The binder covers a largely hydrophobic surface, formed by helices, strands and loops, on a lipocalin/cytosolic fatty-acid binding domain-containing protein from Polyphaga. Methionines, prolines and branched side chains line the site, with a few charged residues among them.

Target sequence: MAQMVGKYQHERNENLDEYFQAVGVPYIPRKMMTATSPQMEISVDESQQWTISISSLLRTTVMKFKLGEEYEEHMPGGVVIKSTTVTEDNKLNTTSIGPDGGKVLRTYEFNDAQCILTLKHEKSGVEAKRYFRRFAS

Starting nanobody: QWQLVESGGGLVQAGGSLRLSCTASGFTFSDKIVGWYRQTAGNEREWVAFISSGGSTKYADSVKGRFTISRDNAKNTVYLQMNSLKPEDTAVYYCATYEEVFGIFLRYWGQGTPVTVSS

Numbering runs sequentially along each chain and follows no antibody scheme. All structures and outcomes here are computed predictions, and none has been measured.

## Variant 1

What happens with E99→Y in the binder's CDR3 loop?

Result: Predicted affinity decreases sharply. E99 forms a salt bridge with target R59 and rests against target P76, while the tyrosine variant has no reliable pose. Losing the negative charge opposite the arginine is a plausible cause.

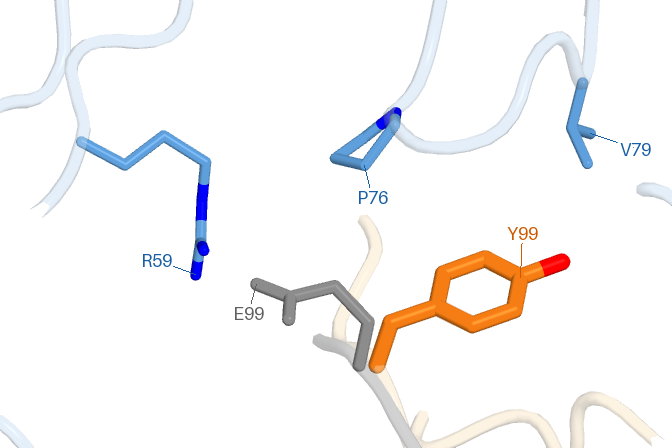
E99→Y is overlaid on the earlier pose near target R59, P76 and V79, with the old side chain gray, the new one orange and target residues blue. Dashes in these pictures mark polar contacts in a single prediction; only those that persist from model to model count as bonds in the text.

## Variant 2

How does the design fare with K32→F in CDR1 and F105→Y in CDR3?

Result: There is a large decrease in predicted affinity. Binder K32 sits near the like-charged target R59, and binder F105 touches target V25. The pair removes a possible repulsion but adds a hydroxyl at a nonpolar contact. With the new placement uncertain, neither substitution can be singled out.

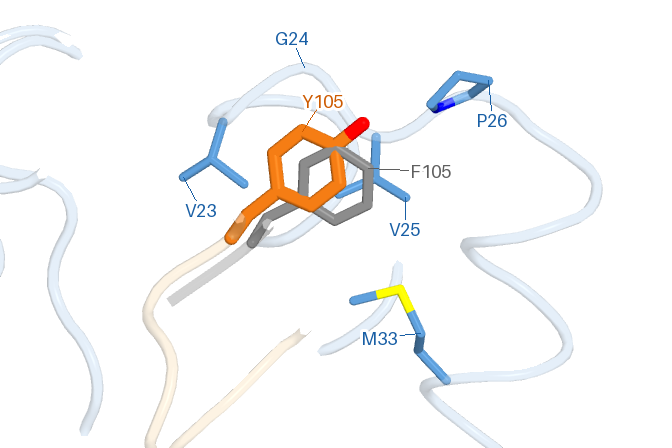
F105→Y is shown beside target V23, G24, V25, P26 and M33.

## Variant 3

What does F102→P do in CDR3?

Result: Predicted affinity decreases. The phenylalanine lies against I54 and R106 on the target's strands. Proline offers less surface and constrains the backbone, and either could matter, though its contacts cannot be assigned.

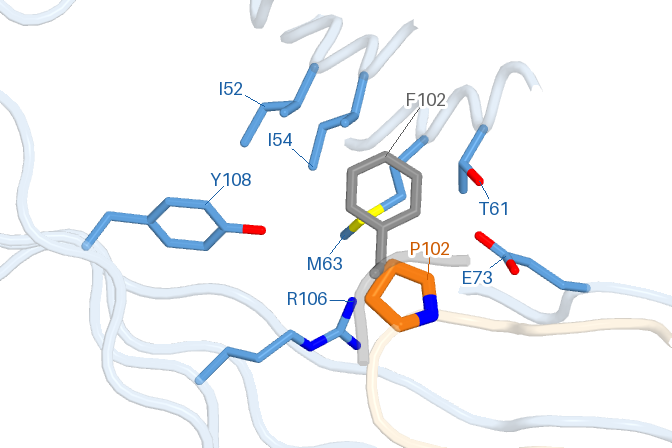
F102→P is shown among target residues including I54, T61, M63 and R106.

## Variant 4

What follows from combining E99→K and R107→S in CDR3?

Result: Together they greatly decrease predicted affinity, leaving no dependable pose. Lysine puts a positive charge where the binder had paired with target R59, and serine shortens a side chain that reached target P26. Charge repulsion is a reasonable suspect, but it is not isolated here.

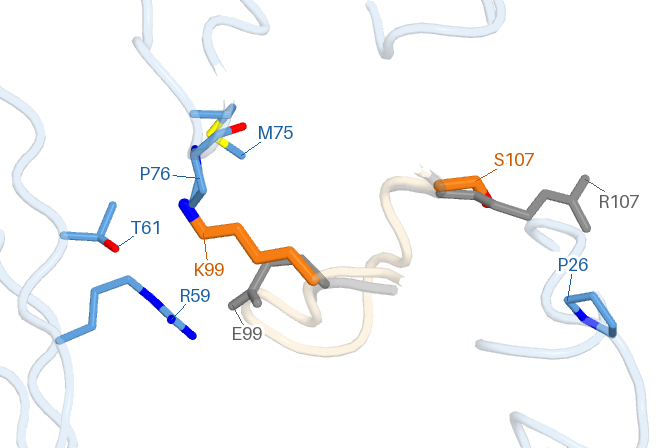
E99→K and R107→S are overlaid on the earlier pose near target P26, R59 and P76.

## Variant 5

How does CDR3 respond to Y98→R with V101→I?

Result: Predicted affinity decreases steeply. Binder Y98 meets P29 on a target helix, and binder V101 fits against target T61, M75 and P76. Added charge at the first site or bulk at the second may suit these surfaces poorly, but the model is too uncertain to tell.

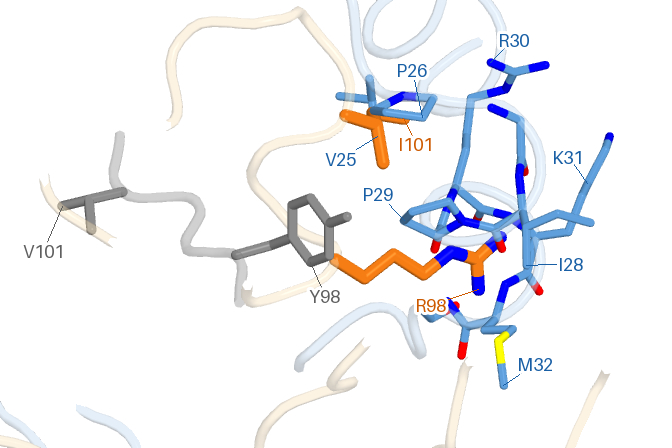
Y98→R and V101→I are overlaid on the earlier pose, with target residues V25 through M33 drawn.

## Variant 6

What is the effect of R107→W alone in CDR3?

Result: The decrease in predicted affinity is large. Binder R107 leans on target P26, and the tryptophan variant cannot be placed reliably. Aromatic rings often sit well on proline, so the original contact does not explain the loss.

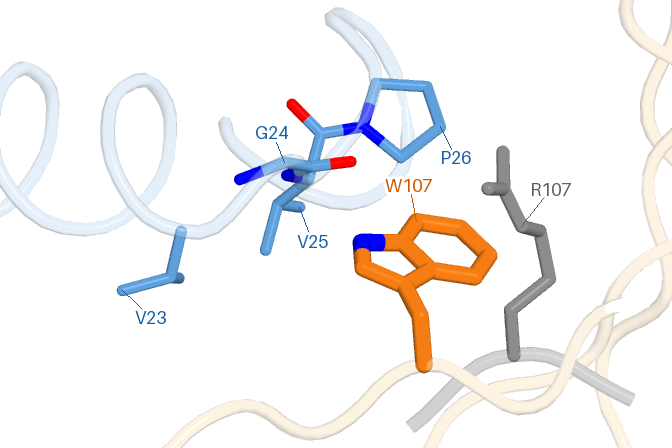
R107→W is shown near target V23, G24, V25 and P26.

## Variant 7

What if CDR1 takes K32→F while CDR3 takes E99→F?

Result: Predicted affinity decreases. Both original side chains lie near target R59, the lysine as a like charge and the glutamate as a salt-bridge partner. The new contacts are unresolved, but removing the possible repulsion apparently does not make up for losing the attraction.

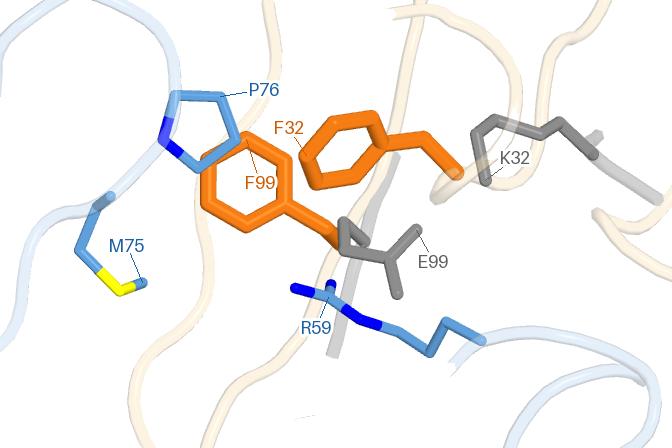
E99→F and K32→F are shown with target R59, M75 and P76.

## Variant 8

Where do D31→Y in CDR1 and G103→Q in CDR3 lead?

Result: Predicted affinity decreases greatly, and no clear pose emerges. In the working design, D31 touches target L58, and the backbone of G103 hydrogen-bonds to target Y19. Glycine may permit a close approach that glutamine obstructs, although the tyrosine could also be responsible.

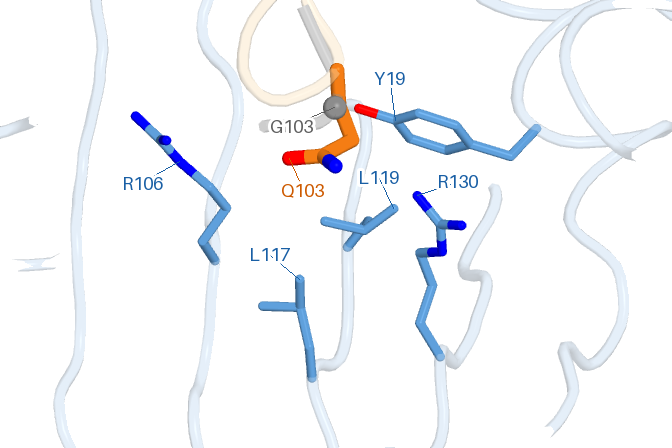
G103→Q is shown near target Y19, R106, L119 and R130.

## Variant 9

What comes of I51→L in CDR2 and Y108→I in CDR3?

Result: Predicted affinity is about unchanged, so the starting sequence remains the working design. Binder I51 only grazes target M32, and leucine makes no lasting contact. Isoleucine at binder position 108 still rests on target P76 but loses tyrosine's hydrogen bond to that residue's backbone.

Elsewhere, binder Y98 gains target P26, and binder E100 gains target M33 while losing its salt bridge to target R130. Binder K58 and V101 part from target M32 and P76, respectively. The hydrogen bond appears dispensable, unless these shifts compensate for it.

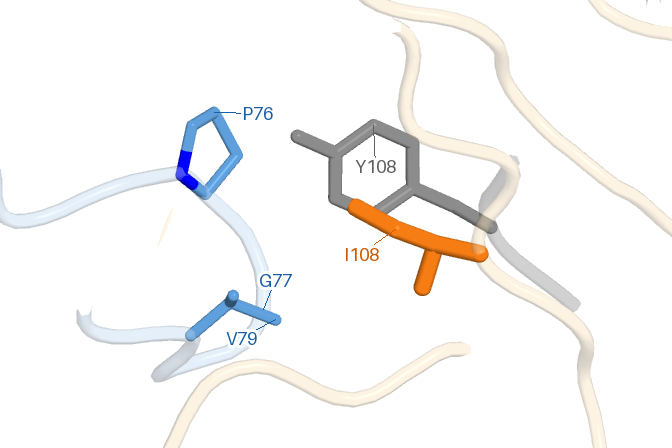
Binder Y108→I is shown beside target P76, G77 and V79.

## Variant 10

How does F29→L in CDR1 affect the design?

Result: Predicted affinity increases greatly, and this variant becomes the working design. Neither phenylalanine nor leucine makes steady contact with the target here, so the effect is presumably indirect, perhaps through the way CDR1 settles.

Binder D31, Y98 and E100 gain packing against target R59, P26 and M33, respectively. Binder E99 and V101 lose target P76, and E100 loses its bridge to target R130. Several of these shifts also occur in variant 9, so they do not readily explain the gain.

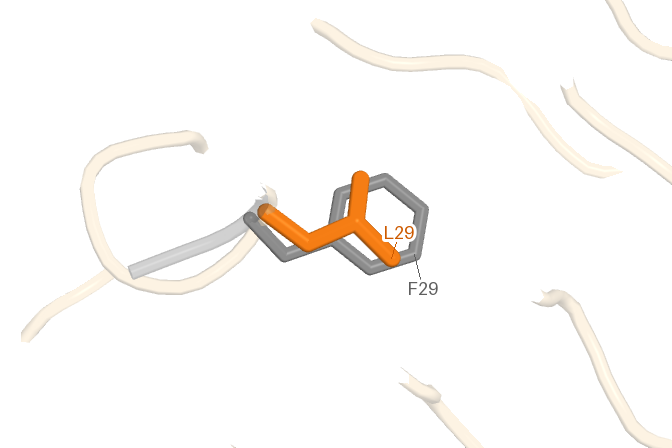
F29→L is shown with the old binder laid onto the new pose and no target residue close enough to draw.

## Variant 11

With L29 carried forward, what do D31→E in CDR1 and F102→P in CDR3 do?

Result: They sharply decrease predicted affinity. In the working design, D31 packs against target R59 and forms a salt bridge with it, while F102 contacts target I54, T61, M63 and R106. The variant has no trustworthy pose. Since glutamate keeps the charge and proline was already unfavorable alone, losing the ring probably contributes.

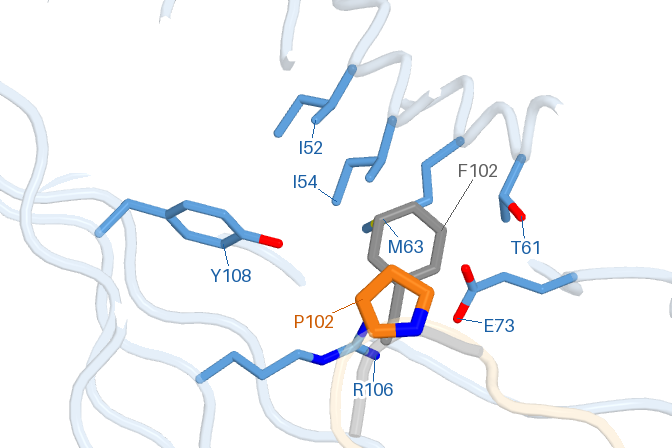
F102→P is shown with target residues including I52, I54, M63 and E73.

## Variant 12

What happens when CDR3 receives both E99→Y and F105→Y?

Result: A large decrease in predicted affinity follows, with the new contacts undetermined. The binder gives up E99's salt bridge to target R59 and adds a hydroxyl to a ring that lay against target G24, V25, P26 and M33. E99→Y was damaging alone, so this says little about tyrosine at 105.

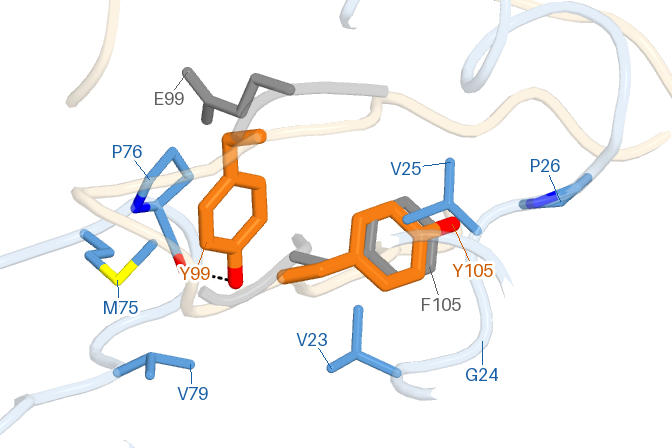
F105→Y and E99→Y are shown with target residues including V25, P26, M75 and P76.

## Variant 13

How do K32→F and F105→Y fare now that the binder carries L29?

Result: Predicted affinity again decreases steeply. Binder K32 still neighbors target R59, and F105 covers the target patch around V25 and M33, but their replacements cannot be located with confidence. The pair is unfavorable in both backgrounds, and its two effects remain entangled.

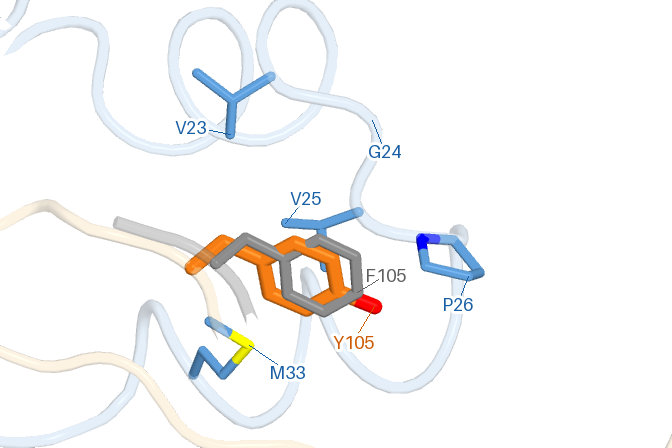
F105→Y is shown near target V23 through P26 and M33.

## Variant 14

What is the effect of S53→F in CDR2 with F102→W in CDR3?

Result: Predicted affinity increases, and both substitutions join the working design. Binder S53 has no stable target contact, whereas phenylalanine reaches target T36. Tryptophan at 102 keeps the contacts with target I54, T61, M63 and R106, adds target I52 and V62, and hydrogen-bonds to target E73. Binder E100 loses its contact with target M33.

The larger indole ring seems well suited to these strands, offering more nonpolar surface and an NH donor that phenylalanine lacks. Both substitutions add contacts, however, so neither can take sole credit.

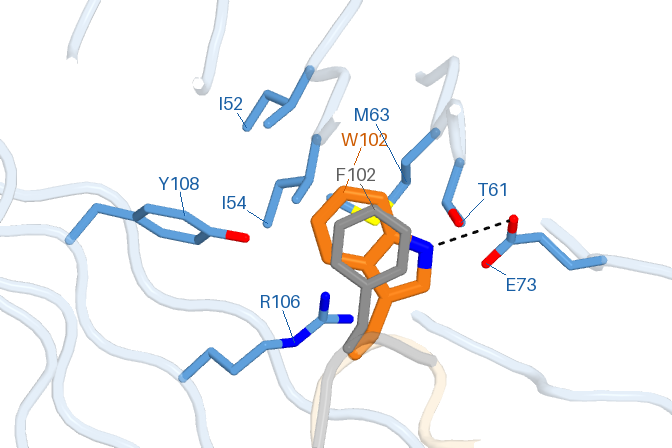
F102→W is shown among target I52, I54, T61, M63, E73 and R106.

## Variant 15

What if F53→S restores the CDR2 serine while CDR3 takes E99→Y?

Result: Predicted affinity decreases sharply, and the working design stays as it is. The substitutions remove the ring that touches target T36 and the charge that pairs with target R59, and the resulting pose is unreliable. This matches the other replacements of E99 but leaves the separate value of F53 unknown.

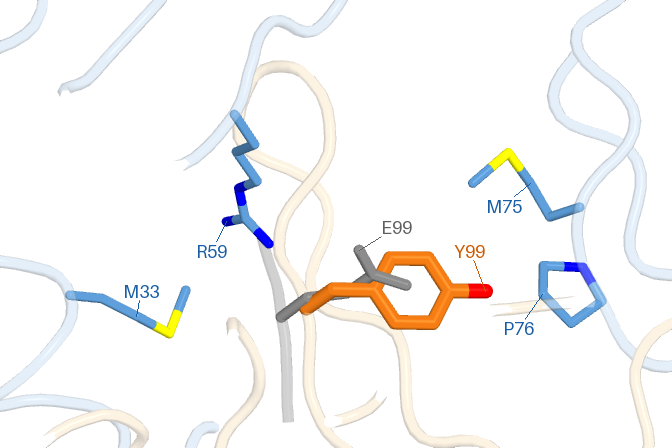
E99→Y is shown with target M33, R59, M75 and P76.

## The final design

The best design overall is variant 14, carrying F29→L, S53→F and F102→W. Its predicted affinity is far higher than at the start, and its interface is modelled with moderate confidence.

Final sequence: QWQLVESGGGLVQAGGSLRLSCTASGFTLSDKIVGWYRQTAGNEREWVAFISFGGSTKYADSVKGRFTISRDNAKNTVYLQMNSLKPEDTAVYYCATYEEVWGIFLRYWGQGTPVTVSS

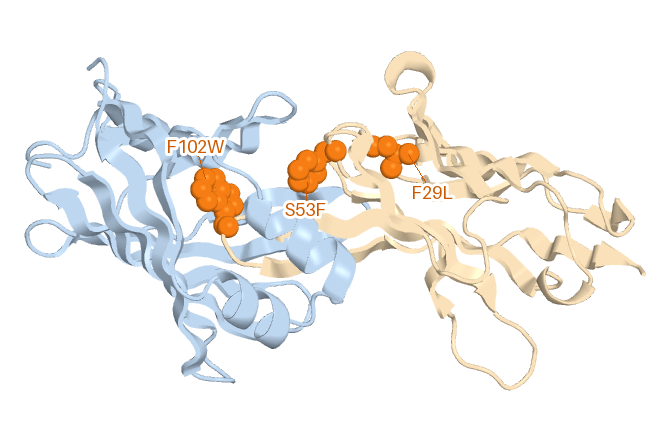
The whole final complex is shown with the target pale blue, the binder pale orange and side chains that differ from the start as orange spheres.

## What this target wants

The predictions favor a largely hydrophobic CDR3 with a few well-placed polar partners. Binder position 99 suits glutamate opposite target R59, and 102 suits a large aromatic, with tryptophan also reaching target E73. Binder G103 bonds through its backbone to target Y19, while Y98, V101, I104, F105 and L106 cover nonpolar surface. Outside CDR3, binder I33, W47 and F50 lie on the target helix around I28 to M33, though they were never varied. Leucine is favored at binder position 29, apparently indirectly, and phenylalanine at 53 is favored alongside W102.

The predictions argue against removing the binder's negative charge at 99, or placing proline at 102 or tryptophan at 107. They also disfavor K32→F with F105→Y, Y98→R with V101→I, and D31→Y with G103→Q, although these are judged only as pairs.